Mutations in a nanobody against an ABM domain-containing protein

The target was an ABM domain-containing protein from Actinomycetota.

Target sequence: MMATQVVRHFSSAVDPSDVDRVRRLFLEDVRPAFAGLPGCLGIELLINVTSNAGGLVDGMAMSRWESREAMDDALASRGVQEALVRITQFLRQEPVTRTFEVTA

Starting nanobody, numbered sequentially along the chain: QVQLVEYGGGSVQAGGYLRLSCVASGSTKYIYTMGWYRQAPGKERELVASISKLGRTNYADSVKGRFTISRDNAKNTVYLQMNSLKPEDTAVYYCAAGLAFTDRVNYWGQGTQVTVSS

Every structure here, and every gain, loss or lack of change in binding, was estimated by computation rather than measured.

Mutant 1. The mutation was A100I, in the binder's CDR3, where alanine made only a backbone hydrogen bond to the target's Q81. It was predicted to strengthen binding. Isoleucine kept that bond and packed against the target's helical L84, V85 and T88, while binder Y32 reached target P95 and binder D103 bonded to target T97. The larger side chain probably covered a hydrophobic patch that alanine had left open. This mutant became the baseline, the best design so far.

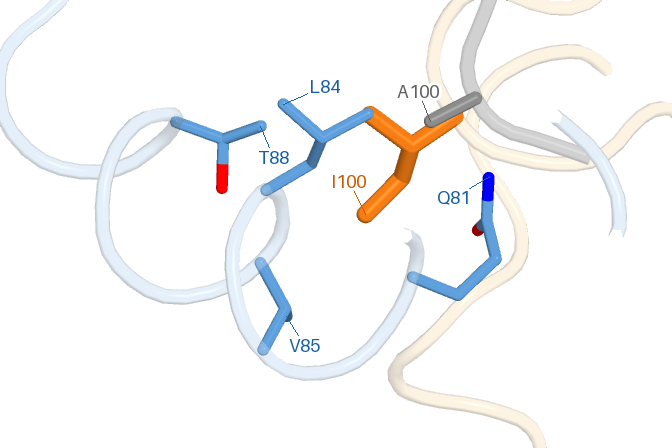
A100I with target Q81, L84, V85 and T88; in the close-ups the old side chain is gray, the new one orange and the target's residues blue. Throughout, dashed lines are the polar contacts of just the one model drawn; only those that persist from model to model count as bonds in the text.

Mutant 2. R56S shortened a CDR2 residue that lay against E94, in a target loop. Predicted affinity was essentially unchanged, and the baseline stayed. Serine still touched E94, which suggested that arginine's length and charge had added little.

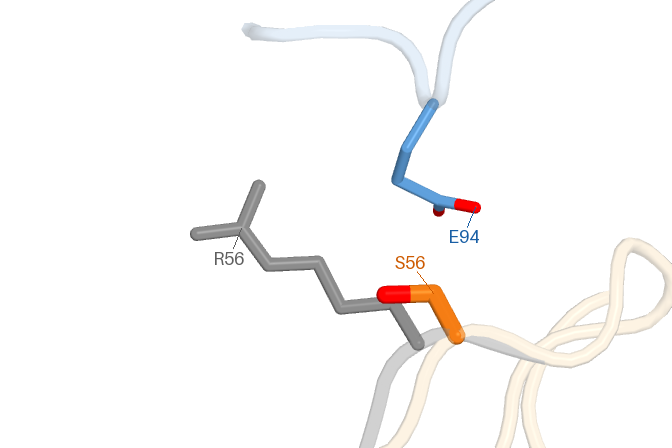
R56S with target E94.

Mutant 3. This mutant combined K29Y in CDR1 with D103E in CDR3. K29 only grazed the target's E82 and V85, while D103 formed a salt bridge with target R8 and a hydrogen bond to T97. Together the mutations were predicted to impair binding, and both were dropped. Y29 packed on V85, and E103 kept both polar interactions while packing on R8, but binder Y30 lost its hydrogen bond to E82. That loss may have mattered, though neither mutation could be blamed individually.

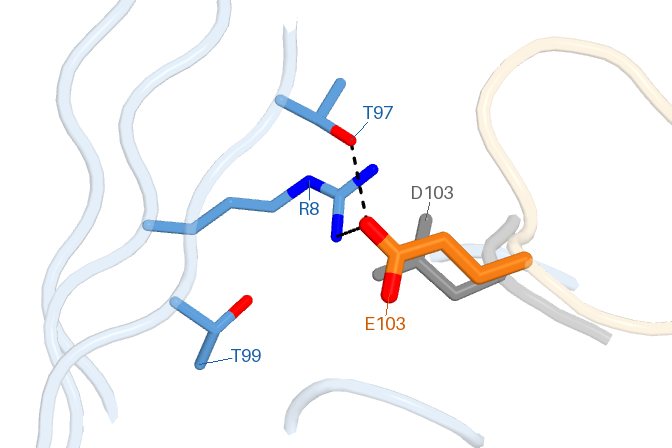
D103E with target R8, T97 and T99.

Mutant 4. I100L swapped in an isomer of the isoleucine that rested on the target's L84, V85 and T88. It was predicted to be tolerated, without displacing the baseline. Leucine kept L84, V85 and the backbone bond to Q81 but let go of T88, and binder D103 gained a hydrogen bond to target T99. The patch seemed to care more about hydrophobic bulk than exact branching.

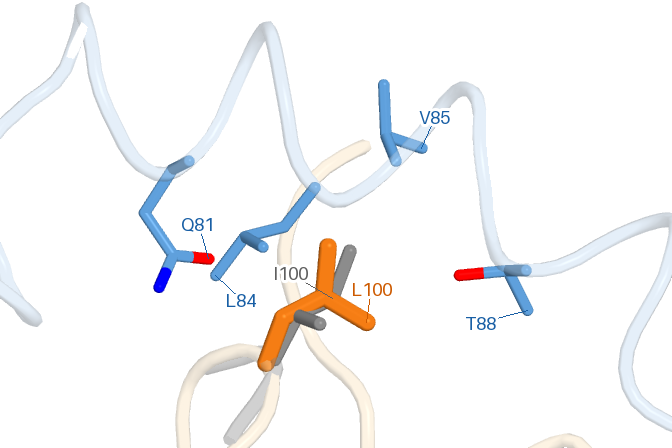
I100L with target Q81, L84, V85 and T88.

Mutant 5. Next door in CDR3, L99I replaced a leucine that packed on the target's A76 and Q81. Predicted affinity decreased, so leucine stayed. Isoleucine reached only Q81, and its neighbors suffered too: binder I100 lost target V85, and binder F101 lost target T88. Branching close to the backbone may have shifted the loop on the helical surface.

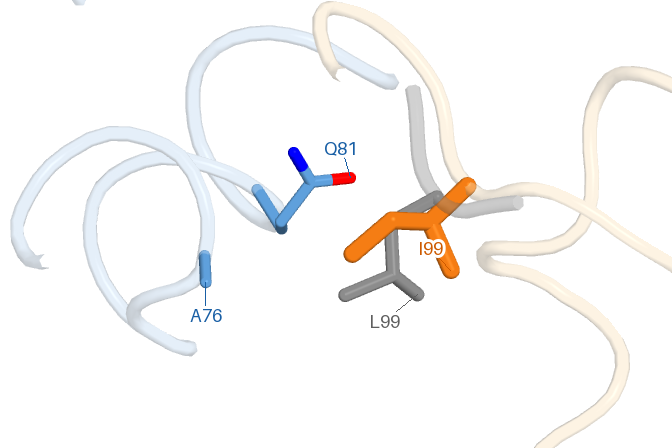
L99I with target A76 and Q81.

Mutant 6. T102I removed the hydroxyl from a CDR3 residue that leaned on the target's L75. The mutant was about level with the baseline by the score and was not kept. Isoleucine touched A76 as well as L75, but the extra nonpolar contact apparently offered little.

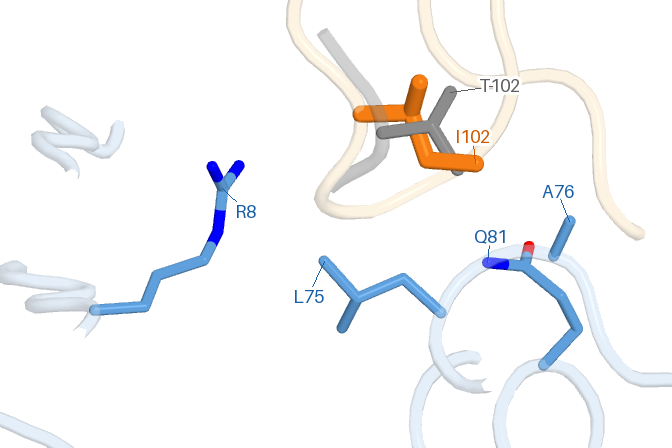
T102I with target R8, L75, A76 and Q81.

Mutant 7. R56K put a different positive residue in place of the arginine beside the target's E94. Binding was predicted to stay much the same, and arginine remained. Lysine packed on E94 just as arginine and serine had, so this contact seemed undemanding.

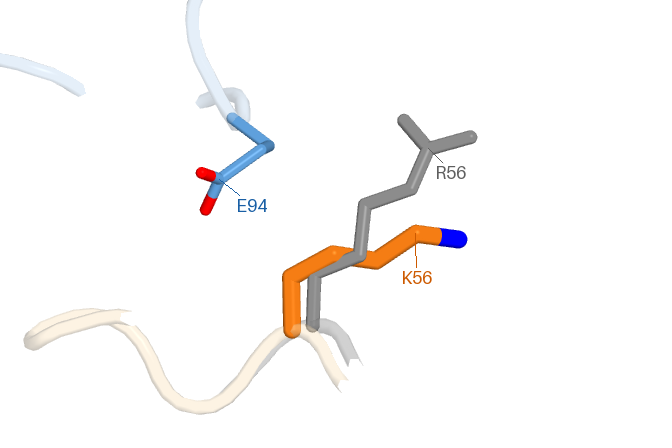
R56K with target E94.

Mutant 8. In CDR1, Y30L replaced a tyrosine that packed on the target's Q81, E82 and V85 and hydrogen-bonded to E82. The mutation was predicted to weaken binding and was discarded. Leucine touched the same residues but could not form the bond. A purely nonpolar side chain probably suited this partly polar surface poorly.

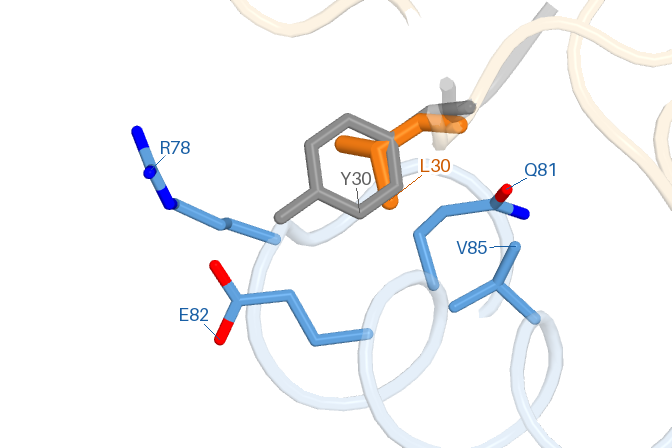
Y30L with target R78, Q81, E82 and V85.

Mutant 9. S52N enlarged a CDR2 serine that hydrogen-bonded to the target's E94. This mutant was inferior by the score and was set aside. Its binding position could not be modelled reliably, so there were no trustworthy contacts to explain the result.

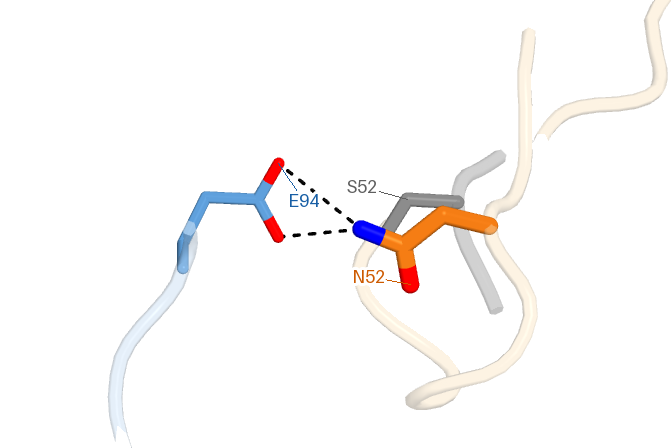
S52N with target E94.

Mutant 10. K29D reversed the charge of the binder lysine at the fringe of the target's E82 and V85. Predicted affinity hardly moved, and the baseline held. Aspartate just brushed V85. Binder Y30 lost its bond to E82, while binder R104 gained one to the backbone of target D72. These may have offset each other; in any case, losing the E82 bond did not always carry a net cost.

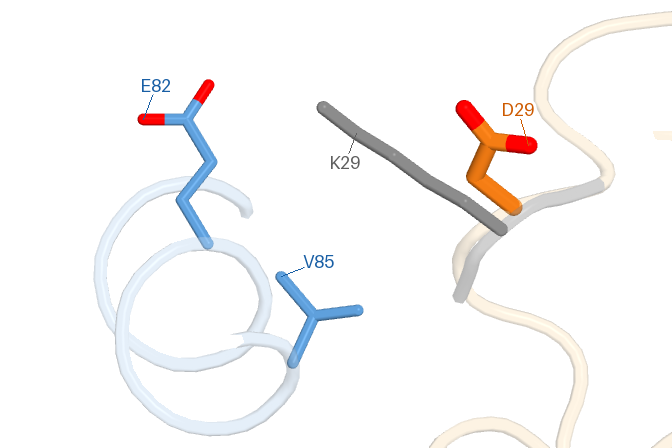
K29D with target E82 and V85.

Mutant 11. F101M changed a CDR3 phenylalanine that packed on the target's F10, L84, T88 and L91, with its backbone hydrogen-bonded to R8. It was predicted to improve binding and joined A100I in the baseline. Methionine kept the backbone bond and the packing on F10 and L84, but gave up T88 and L91. The contacts alone did not explain the gain. Perhaps a flexible chain fitted between the target's strand and helix more comfortably than a rigid ring.

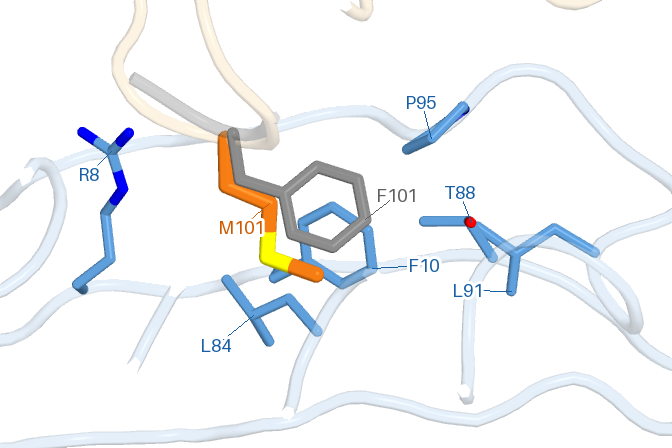
F101M with target R8, F10, L84, T88, L91 and P95.

Mutant 12. R56S was tried on the new baseline, where arginine still lay against the target's E94. Again it was predicted to be neutral and was not adopted. Serine kept the contact, and the change in CDR3 had apparently made this position no more selective.

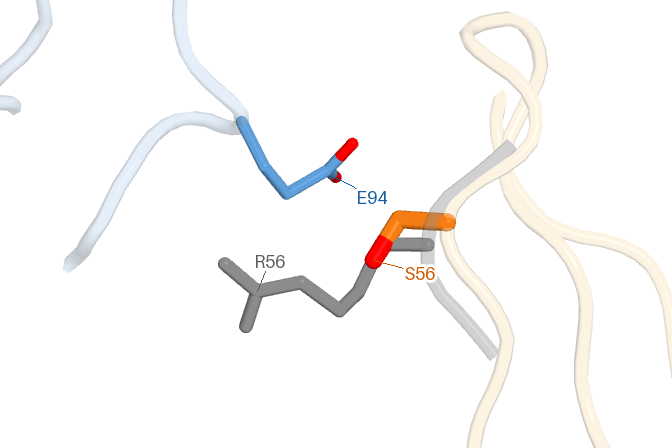
R56S with target E94.

Mutant 13. Y30S removed the CDR1 ring, which now packed on the target's R78, Q81, E82 and V85 and bonded to E82. Predicted affinity increased, and this mutant became the baseline. Serine touched only Q81, while binder K29 settled onto V85 and lost a salt bridge to E82. Fewer contacts did not obviously account for the gain. Given the result with leucine, a small polar residue may have relieved crowding without placing a nonpolar group against polar neighbors.

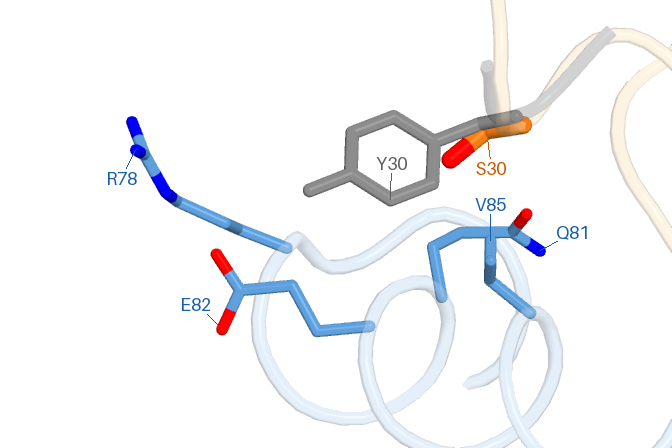
Y30S with target R78, Q81, E82 and V85.

Mutant 14. S52R put a long, positive side chain in place of the serine bonded to the target's E94. The mutation was predicted to be damaging and was not retained. Yet arginine packed on E94, formed a salt bridge with it and bonded to the backbone of target P95, and binder L54 also reached E94. These attractive contacts did not explain the loss. One possibility was crowding or repulsion with binder R56, which sat against the same glutamate.

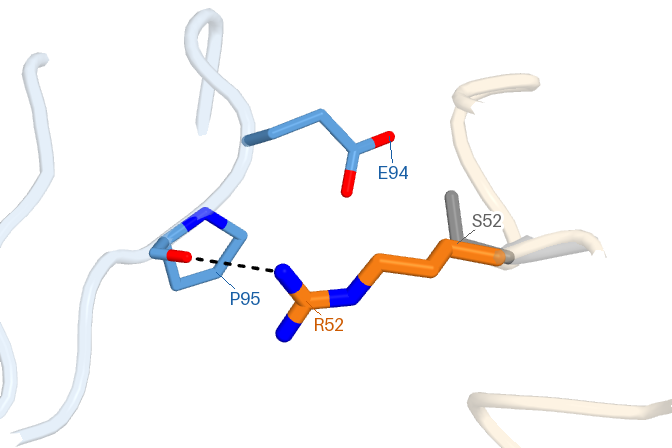
S52R with target E94 and P95.

Mutant 15. D103N neutralized the binder aspartate, which in this baseline hydrogen-bonded to the target's T97 and showed no salt bridge to R8. It was predicted to be tolerated, with no gain, so aspartate stayed. Asparagine preserved the bond and packed on T97, suggesting that hydrogen bonding was enough here without the charge.

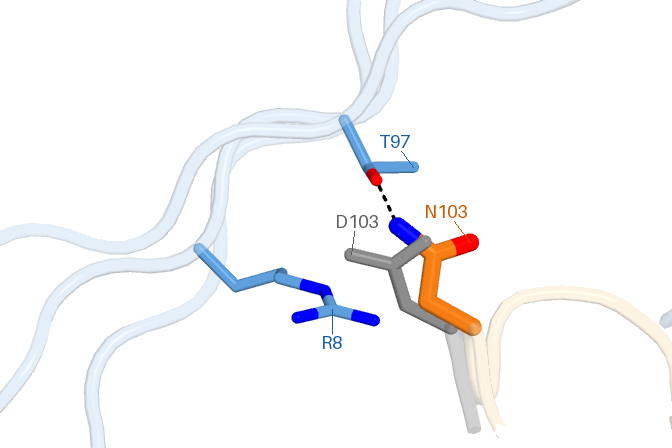
D103N with target R8 and T97.

Mutant 16. R56S was tested again, now with S30 in the binder and arginine still against the target's E94. The score could hardly separate it from the baseline, which stood. Serine simply took over the contact with E94, as before.

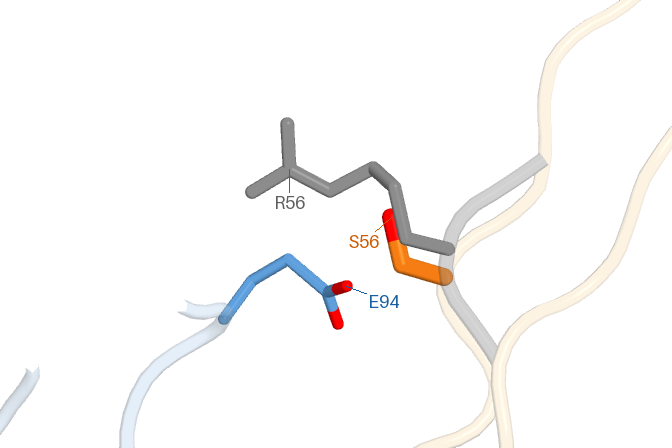
R56S with target E94.

Mutant 17. T102Y placed an aromatic ring where the binder's threonine touched the target's L75. Predicted affinity decreased sharply, and threonine was retained. Tyrosine packed on L75 and A76 and bonded to the backbone of target D72. However, binder S30 lost target Q81, and binder I100 lost V85 while picking up F10. Since isoleucine had been tolerated, the ring was probably too large and pushed the binder out of its earlier fit.

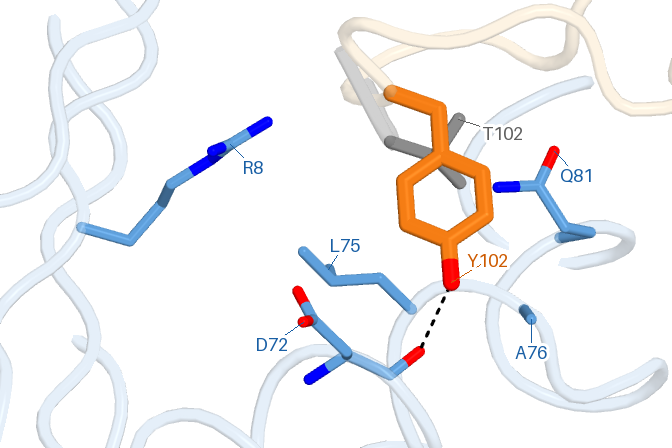
T102Y with target R8, D72, L75, A76 and Q81.

Mutant 18. S52R and R56S were made together in CDR2, where S52 bonded to the target's E94 and R56 packed on it. The pair was predicted to be advantageous and entered the baseline. R52 packed on E94 and bonded to the backbone of target P95, without a salt bridge. S56 hydrogen-bonded to E94 through both backbone and side chain. Binder L54 gained a backbone bond to E94 and packed on it and on target R92. Alone, S52R had been inferior by the score and R56S neutral, so the benefit belonged to the combination. Removing one arginine probably made room for the other and let CDR2 close on the target loop.

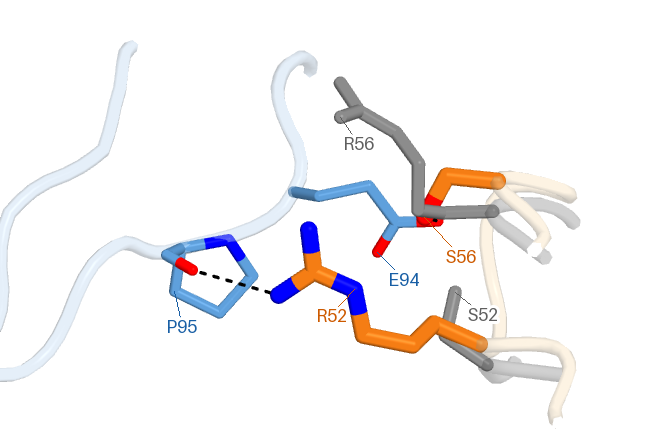
S52R and R56S with target E94 and P95.

Mutant 19. S30A took the hydroxyl from the CDR1 serine that touched the target's Q81. It was predicted to weaken binding greatly, and serine stayed. Alanine made only glancing contact with Q81 and V85, and binder I100 again lost target V85 and gained F10. The hydroxyl may have helped seat the binder, although no hydrogen bond from S30 had been seen, so the size of the loss remained partly unexplained.

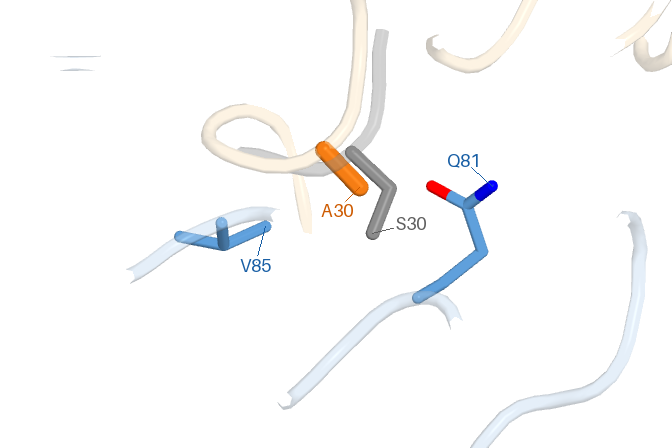
S30A with target Q81 and V85.

The best design overall was mutant 18, carrying Y30S, S52R, R56S, A100I and F101M. It was far superior to the starting nanobody by the score, and its interface was modelled with confidence.

Final sequence: QVQLVEYGGGSVQAGGYLRLSCVASGSTKSIYTMGWYRQAPGKERELVASIRKLGSTNYADSVKGRFTISRDNAKNTVYLQMNSLKPEDTAVYYCAAGLIMTDRVNYWGQGTQVTVSS

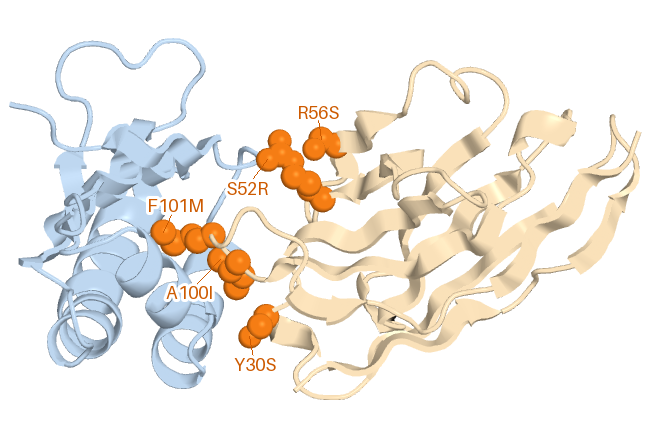
The whole final complex, with the target pale blue, the binder pale orange and the side chains that differ from the start as orange spheres.

So what did this target want from a binder? In CDR3, the predictions favored a hydrophobic stretch with backbone bonds to the target's Q81 and R8. That meant leucine at 99 against Q81, isoleucine or leucine at 100 on L84 and V85, and methionine at 101 among F10, L75 and L84. Position 102 took threonine or isoleucine beside target L75, and 103 took aspartate or asparagine as a hydrogen-bonding partner for target T97. Binder R104 formed a salt bridge with target D72 but was never varied.

Around the target's E94 and P95, the predictions favored arginine at binder position 52 only when paired with serine at 56, supported by Y32 and by backbone bonds from L54 and G55. In CDR1 they favored a small polar residue, serine, at 30 beside target Q81, while 29 accepted either charge.

They disfavored nonpolar leucine or alanine at 30, isoleucine at 99, tyrosine at 102, and asparagine or arginine at 52 while R56 remained. Extra contacts were no guarantee of higher predicted affinity, and in both of the largest predicted losses, binder I100 had slipped off the target's V85.